# Fitting a Minibinder to the Coenzyme Q-Binding Protein COQ10

The site on COQ10, a coenzyme Q-binding protein from Gammaproteobacteria, posed a problem of mixed chemistry. A leucine-rich helical stretch and neighbouring loop and strand residues presented nonpolar surface, interspersed with charged side chains and backbone polar groups. Covering nonpolar surface releases water favorably, but covering a polar group is costly unless it finds a new partner.

The target sequence was: MTTHSIERMLPYHPEFIFDLVADVESYPDFLPFWRQARIHARDGNIYYTDQEIGVGIVQERFRTKTTLNYPTAIHVISSEGFFRGLYMRWGFEPAPGGGCRVKFTQSWKLRSFLKQQLLGLLIVENSHTVMNAFERRAHELYSTCGIQHDHPVPHY

The starting minibinder, of 80 residues, was: MRELKVRLADGEEITPREFVERYKKRYKDEESKFLLKLLERLADLVEEDKDIDELEEFLKIFSESAKLIFKDIDFEVEIV

The predicted pose of the binder on its target:
Amino acid sequence: MTTHSIERMLPYHPEFIFDLVADVESYPDFLPFWRQARIHARDGNIYYTDQEIGVGIVQERFRTKTTLNYPTAIHVISSEGFFRGLYMRWGFEPAPGGGCRVKFTQSWKLRSFLKQQLLGLLIVENSHTVMNAFERRAHELYSTCGIQHDHPVPHY
Amino acid sequence: MRELKVRLADGEEITPREFVERYKKRYKDEESKFLLKLLERLADLVEEDKDIDELEEFLKIFSESAKLIFKDIDFEVEIV
């Protein structure tokens, strides 16, 4: 099991960032490598997804169980498809002086030792890429019409 | 001792590190950056003398993916 954590300070309140991360079906619109993401079932603060990531001719599918603890945390578990085991945790904490401290932790185990060796450092790079893409998306949405998201999000 | 080499269309043979250095500024999108880093990691694993059969399978998949993404470069990647 390999684990990696990153942290980023963003100048938006935790609820805004939480809603952005929780909107998994939008991931193909702005995250590199995401080809498809669909929520196929909901149960209270839990949703279940089918996702597909890819590079070139490689496409990998996986399923997740995602738990939403609005607005402080999102937990993601996958043990079907590409991952033998995947755990991700997003944490959203108010920052001193305003904004949000975003923590992203990934723990993973792949089905082959060679895949684990090949992709370990690349998964670390991918966490930074994902965080950068979320930050860029947050700036884009806020600068064009961030006010429209002051109303309650329909999740929960 | 085995190592990974990149052969260019003009017959030039360079290392994966030289290939990455030459093209990393031209190809800055996330898929290209991922493939360039994967090439470096593949090179490291070839030098570490691991399961060559599975590694050759990954190399074939890498080569097909790289041809789709690095369309402007004609190259081949080989274990030597």
């Amino acid at each position: 099991m390999t684990t990696h954590s990153i942290e980023r300070m963003l100048p938006y309140h935790p609820e805004f960032i939480f809603d952005l991360v929780a909107d998994v079906e939008s991931y193909p619109d702005f995250l590199p490598f995401w080809r498809q993401a669909r929520i196929h079932a909901r149960d209270g603060n839990i949703y279940y997804t089918d996702q597909e990531i890819g590079v070139g001719i490689v496409q990998e599918r996986f399923r997740t169980k995602t738990t939403l603890n609005y607005p402080t945390a999102i937990h993601v578990i996958s043990s079907e498809g590409f991952f033998r085991g995947l755990y991700m945790r997003w944490g959203f904490e108010p920052a001193p002086g305003g904004g949000c401290r975003v923590k992203f932790t990934q723990s993973w185990k792949l089905r082959s030792f060679l895949k684990q060796q090949l992709l370990g450092l690349l998964i670390v790079e991918n966490s930074h890429t994902v965080m950068n893409a979320f930050e860029r998306r947050a700036h884009e949405l806020y600068s064009t019409c961030g006010i429209q998201h002051d109303h309650p999000v329909p999740h929960y | 001792m085995r190592e990974l080499k990149v052969r260019l269309a003009d017959g030039e043979e360079i290392t994966p590190r030289e290939f990455v250095e030459r093209y990393k500024k031209r190809y800055k999108d996330e898929e290209s950056k991922f493939l360039l880093k994967l090439l470096e990691r593949l090179a490291d694993l070839v030098e570490e003398d691991k399961d060559i059969d599975e590694l050759e399978e990954f190399l074939k998949i890498f080569s097909e993916s790289a041809k789709l993404i690095f369309k402007d470069i004609d190259f081949e990647v080989e274990i030597v």

All structures and effects described here were computed, not measured by experiment. The binder met the target through its second and third helices. Each candidate carried substitutions in the best binder so far, the incumbent, and was compared with it.

## 1. Glu30 to Pro, Phe34 to Val, Leu38 to Met

With these three substitutions, the candidate was predicted to bind the target better. Pro30 still lay against target Pro32, Phe33 and Thr129, though without glutamate's hydrogen bond to Thr129. Val34 kept the phenylalanine's partners and added target Glu125, while Met38 touched target Leu119 in place of Leu118 and Leu122. Proline may have suited the start of the helix and its largely nonpolar neighbours, but no single substitution could be credited. This candidate became the incumbent.

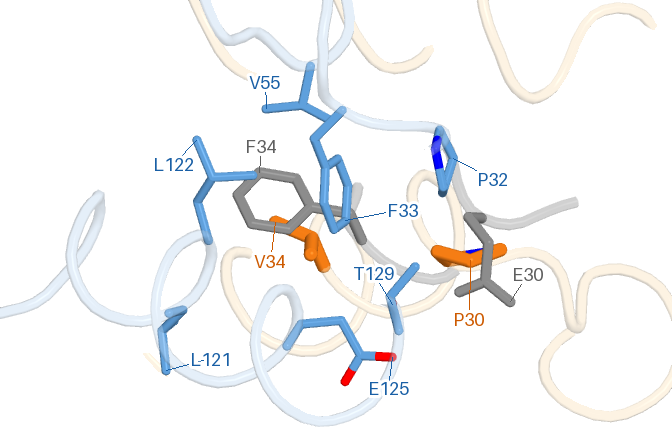
Phe34 to Val and Glu30 to Pro, with old side chains in gray, new ones in orange, and target residues including Pro32, Phe33 and Val55 in blue. These views use one predicted model apiece and draw its polar contacts as dashes; a bond that most other predictions lack is treated as absent in the text.

## 2. Glu31 to Phe, Leu35 to Gly, Ile61 to Phe

These substitutions were expected to leave the binder far less able to bind. No reliable complex emerged, so new contacts could not be read. Previously, Glu31 and Leu35 had touched target Val55, and Ile61 had touched target Ile57. Glycine may have loosened the helix, or the rings may have crowded the interface. The incumbent stayed.

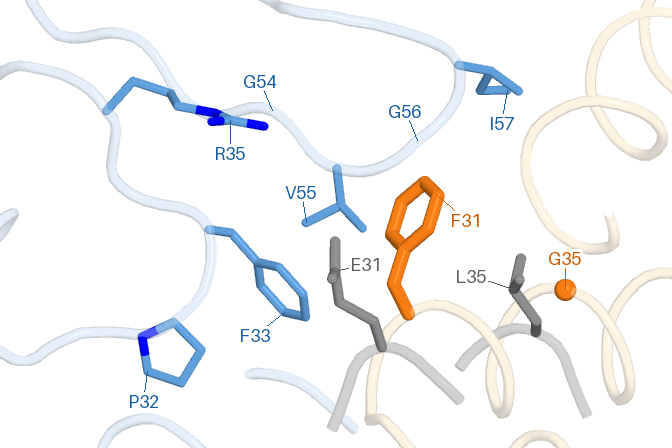
Glu31 to Phe and Leu35 to Gly, with target Phe33, Arg35 and Val55.

## 3. Glu31 to Gln

When Glu31 alone became Gln, predicted binding improved greatly. Glutamate had formed a salt bridge with target Arg35. Glutamine gave this up, hydrogen-bonded to the backbone of target Pro32, and stayed against target Phe33 and Val55. Elsewhere, binder Arg41 gained a hydrogen bond to the backbone of target Gln117.

An amide can donate a hydrogen bond to a backbone carbonyl, which a carboxylate cannot, and it is cheaper to bury beside nonpolar groups. These advantages probably outweighed the salt bridge. Gln31 was carried forward.

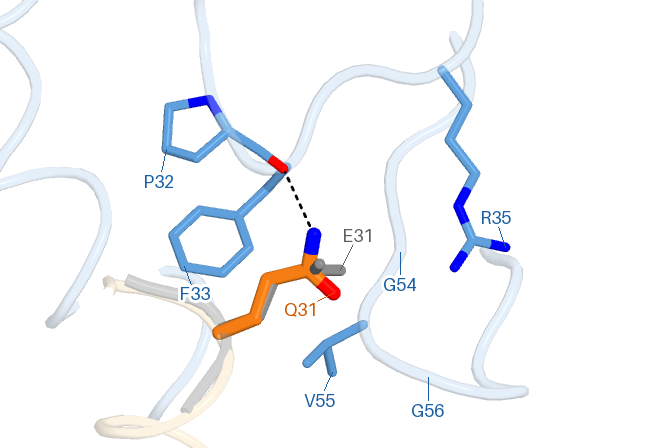
Glu31 to Gln, with target Pro32, Phe33, Arg35 and Val55.

## 4. Ile61 to Lys

The Ile61 to Lys variant showed essentially unchanged binding in the prediction. Lysine touched target Ile57 as isoleucine had, presumably through its hydrocarbon stem. Binder Ser65 gained hydrogen bonds to the target backbone at Val55 and Val58, while binder Leu45 and Phe58 lost contact with target Leu114. Gains and losses may have cancelled, and Ile61 was retained.

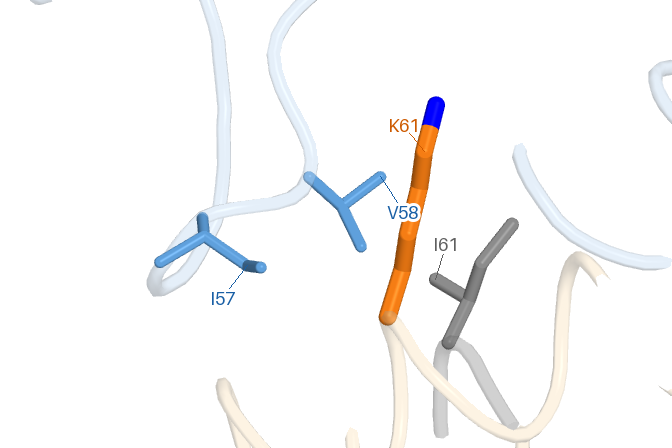
Ile61 to Lys, with target Ile57 and Val58.

## 5. Lys25 to Asp, Lys33 to Arg, Asp49 to Gly

This combination was computed to bind the target better. Lys33 had merely rested against target Glu125, whereas Arg33 also formed a salt bridge with it. Binder positions 25 and 49 made no lasting target contact before or after. Arginine's flat guanidinium pairs well with a carboxylate and offered a plausible explanation, although indirect effects of the other two substitutions could not be excluded. All three entered the incumbent.

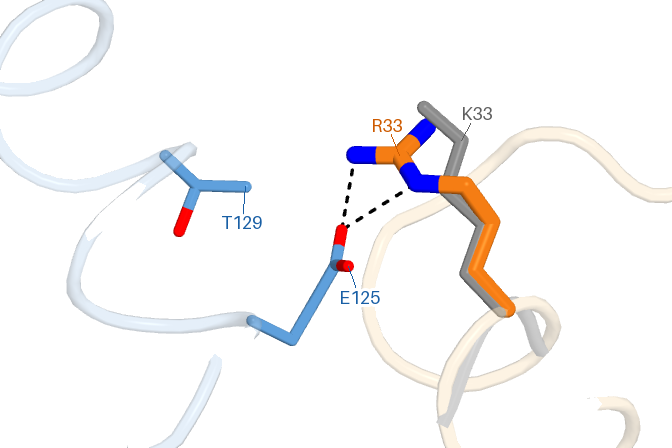
Lys33 to Arg, with target Glu125 and Thr129.

## 6. Pro30 to Asp, Phe58 to Leu, Glu64 to Lys

These changes were predicted to leave the binder much less able to bind. Asp30 and Lys64 kept their predecessors' partners, but Leu58 reached only target Leu114 and Leu118, losing Lys115 and Leu119. The smaller side chain may have covered the target helix poorly, and a charge beside target Pro32 and Phe33 may have added a cost. The candidate was set aside.

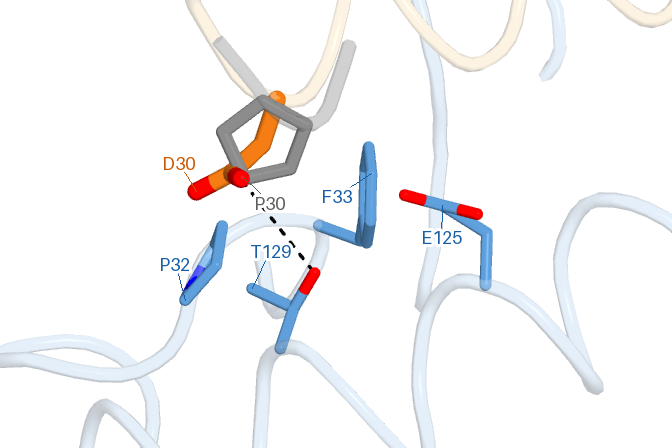
Pro30 to Asp, with target Pro32, Phe33 and Thr129.

## 7. Lys24 to Ala, Gln31 to Glu, Leu45 to Phe

With these substitutions, modelled binding worsened sharply. Glu31 recovered the salt bridge to target Arg35 but lost the bond to the target's Pro32 backbone. Phe45 touched target Gln117 instead of Leu118, and binder position 24 remained off the interface. The decline agreed with candidate 3's preference for glutamine, though the other changes may have contributed. None was kept.

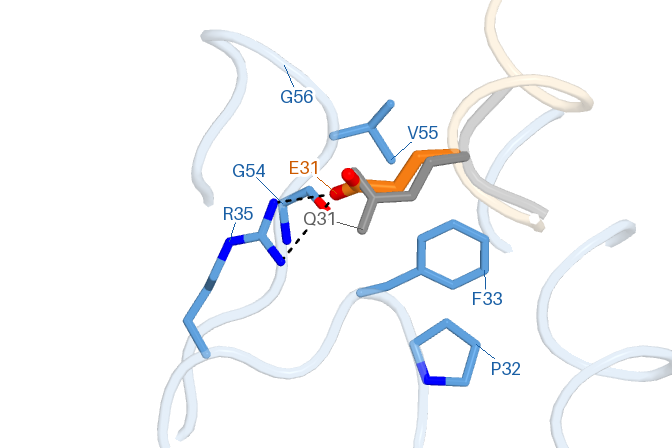
Gln31 to Glu, with target Pro32, Phe33 and Arg35.

## 8. Pro30 to Ile, Gln31 to Ala, Glu54 to Asp

This variant showed greatly reduced predicted binding. It could not be placed on the target with confidence, leaving the cause uncertain. Alanine could not have reproduced Gln31's side-chain hydrogen bond, and aspartate may have been too short to reach target Leu114 as Glu54 had. The incumbent stood.

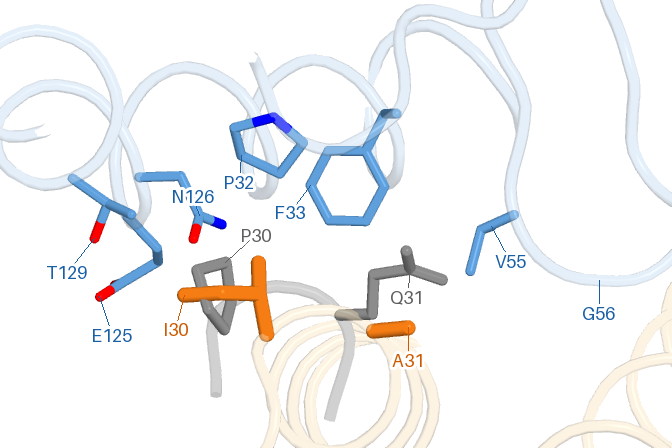
Pro30 to Ile and Gln31 to Ala, with target Pro32, Phe33, Val55 and Thr129.

## 9. Val34 to Phe

With Val34 returned to Phe, the candidate was predicted to bind about as well as the incumbent. The ring kept contact with target Val55, Leu121 and Leu122 but lost Phe33 and Glu125. The position apparently accepted either nonpolar side chain, suggesting that candidate 1 owed its gain to something other than valine alone. Val34 remained.

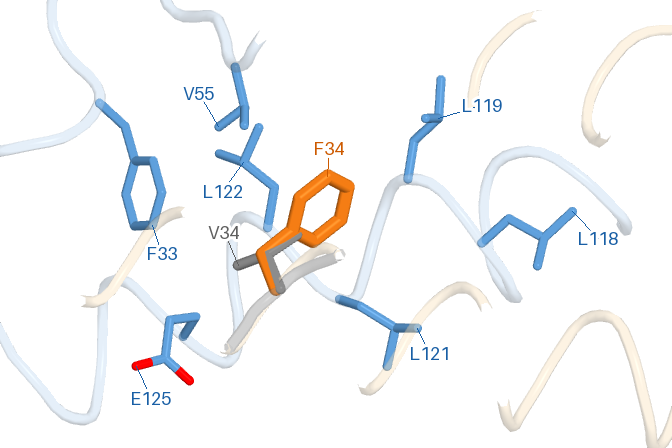
Val34 to Phe, with target Phe33, Val55, Leu121 and Leu122.

## 10. Val6 to Ala, Asp51 to Pro, Phe62 to Val

These substitutions were expected to weaken binding greatly. Of the original residues, only Asp51 had even grazed the target, at Leu114, and no replacement made a stable contact. Yet binder Val34 lost target Val55, and binder Leu45 moved from target Leu118 to Phe113. Smaller nonpolar side chains and a stiffer loop may have altered the fold supporting the interface. The incumbent was retained.

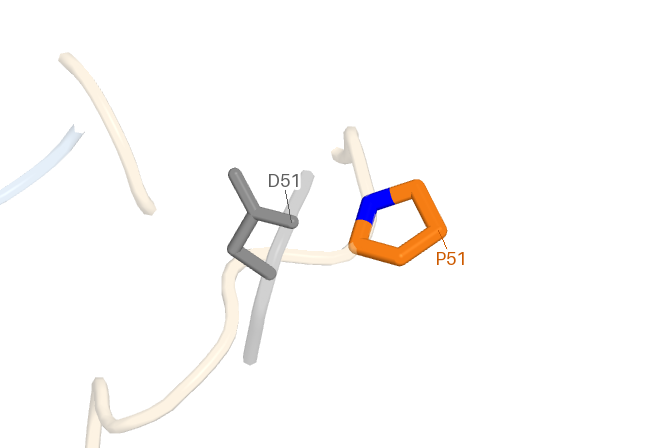
Asp51 to Pro, with the old binder superimposed on the new pose and no target residue near enough to draw.

## 11. Gln31 to Glu, Leu35 to Phe, Leu45 to Lys

Under these changes, computed binding fell steeply. No dependable bound arrangement was found, so any explanation was tentative. Charges replaced both the amide bonded to target Pro32 and a leucine lying on target Leu118, while a bulky ring replaced the leucine against target Val55. The candidate was dropped.

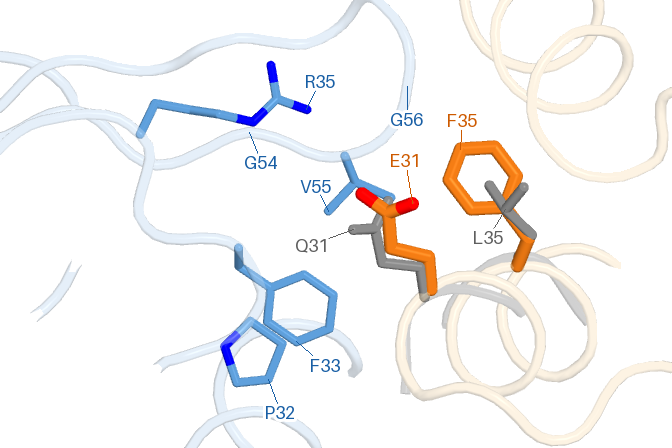
Gln31 to Glu and Leu35 to Phe, with target Pro32, Phe33, Arg35 and Val55.

## 12. Phe62 to Val

The Phe62 to Val variant showed reduced binding in the prediction. Neither side chain held a contact with the target, but binder Met38 shifted from target Leu118 to Leu119. Phe62 may therefore have braced the binding helices from within. The loss was smaller than in candidate 10, suggesting that the accompanying substitutions there had also mattered. Phe62 was kept.

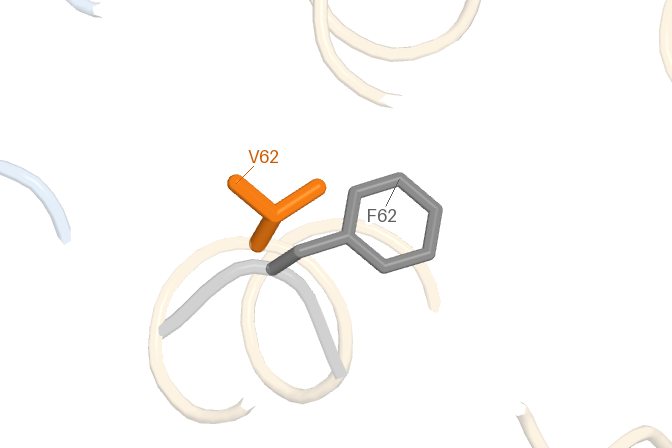
Phe62 to Val, with no target residue near enough to draw.

## 13. Pro30 to Asn, Glu54 to Met, Leu68 to Gln

This candidate was predicted to bind the target far worse. Asn30 lost target Thr129, and Gln68 only brushed target Gly56, on which leucine had rested. Met54 added target Phe113 to the existing Leu114 contact. Meanwhile, binder Gln31 switched its hydrogen bond from the target backbone at Pro32 to Gly56, and binder Lys37 lost its salt bridge with target Glu125. This disturbance probably outweighed the added packing, and the incumbent stayed.

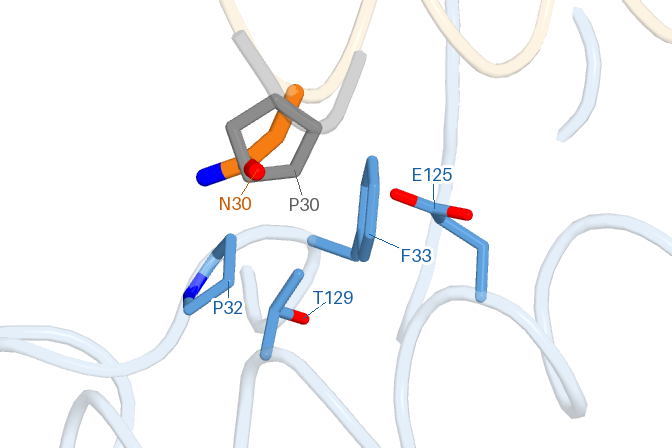
Pro30 to Asn, with target Pro32, Phe33, Glu125 and Thr129.

## 14. Arg33 to Pro

Arg33 to Pro was expected to leave the binder far less able to bind. The salt bridge to target Glu125 disappeared, and proline scarcely reached that residue. Binder Pro30 also lost target Phe33, and binder Gln31 again exchanged target Pro32 for Gly56. Proline lacks the backbone NH used in helical hydrogen bonding, so distortion may have compounded the loss of charge. Arg33 remained.

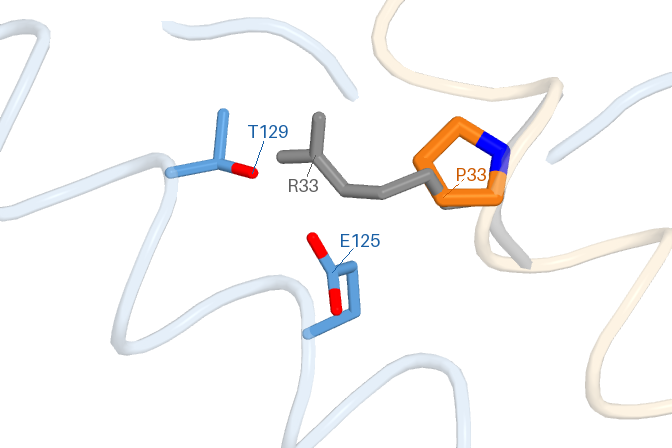
Arg33 to Pro, with target Glu125 and Thr129.

## 15. Leu35 to Asp, Glu54 to Asp, Glu64 to Lys

With these substitutions, predicted binding worsened greatly. Asp35 traded packing against target Val55 for a hydrogen bond to the target's Gly56 backbone. Asp54 lost target Leu114, while Lys64 still touched target Ile57. The binder shifted, taking its Pro30 away from its partners. A carboxylate at a formerly nonpolar contact could have driven that movement, although this was not tested separately. The candidate was set aside.

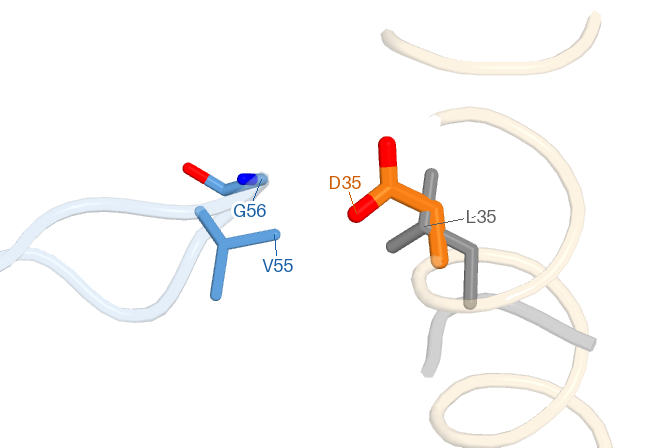
Leu35 to Asp, with target Val55 and Gly56.

## 16. Arg41 to Thr

The Arg41 to Thr variant showed about the same computed binding. Threonine lost arginine's hydrogen bonds to target Gln117 and its contact with target Leu121, but still lay against Gln117 and Leu118. Binder Leu45 gained target Leu114. The hydrogen bonds apparently added little, perhaps because water could replace them. Arg41 was retained.

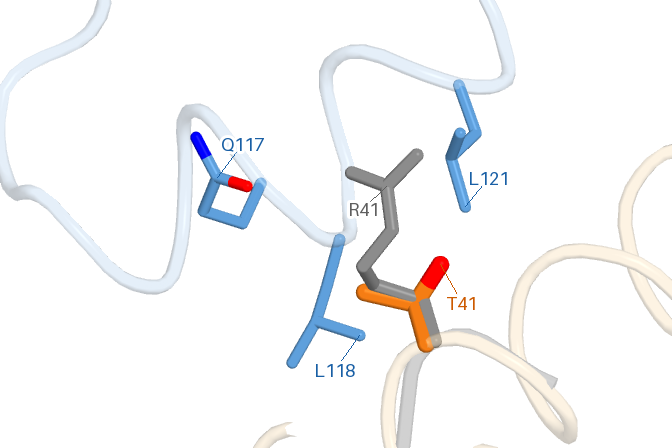
Arg41 to Thr, with target Gln117, Leu118 and Leu121.

## The resulting design

Candidate 5 was the best overall and was predicted to bind far better than the starting design, with a confidently modelled interface. It carried Lys25 to Asp, Glu30 to Pro, Glu31 to Gln, Lys33 to Arg, Phe34 to Val, Leu38 to Met and Asp49 to Gly.

Its sequence was: MRELKVRLADGEEITPREFVERYKDRYKDPQSRVLLKMLERLADLVEEGKDIDELEEFLKIFSESAKLIFKDIDFEVEIV

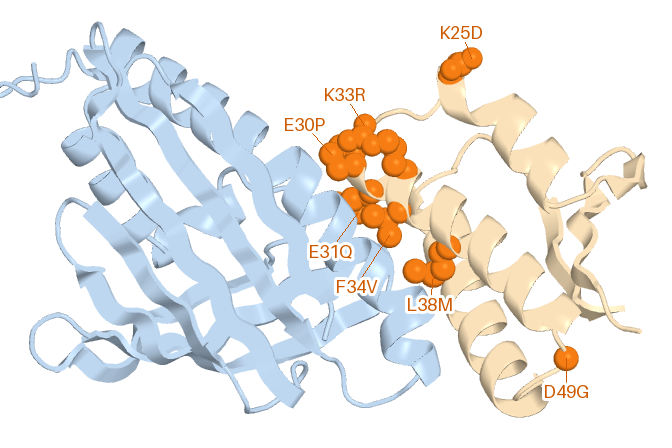
The final complex, with the target in pale blue, the binder in pale orange, and side chains that differ from the start as orange spheres.

The predictions most clearly favored a neutral hydrogen-bond donor, glutamine, at binder position 31, facing the target's Pro32 backbone. The favored design placed Pro30 beside it and paired Arg33 and Lys37 with target Glu125. Nonpolar binder residues supplied much of the rest: Val34 and Leu35 covered target Val55, while Met38, Leu42, Leu45 and Phe58 gathered around target Leu118. Most of these were not tested individually. Binder position 34 also accepted phenylalanine, 41 threonine and 61 lysine.

The predictions disfavored glutamate at binder position 31 despite its salt bridge, proline at 33, and shrinking Phe62 to valine even though it lay outside the interface. With less certainty, because the changes came in groups, they also favored keeping Pro30, Glu54 and Phe58 and avoiding charge at binder positions 35 and 45.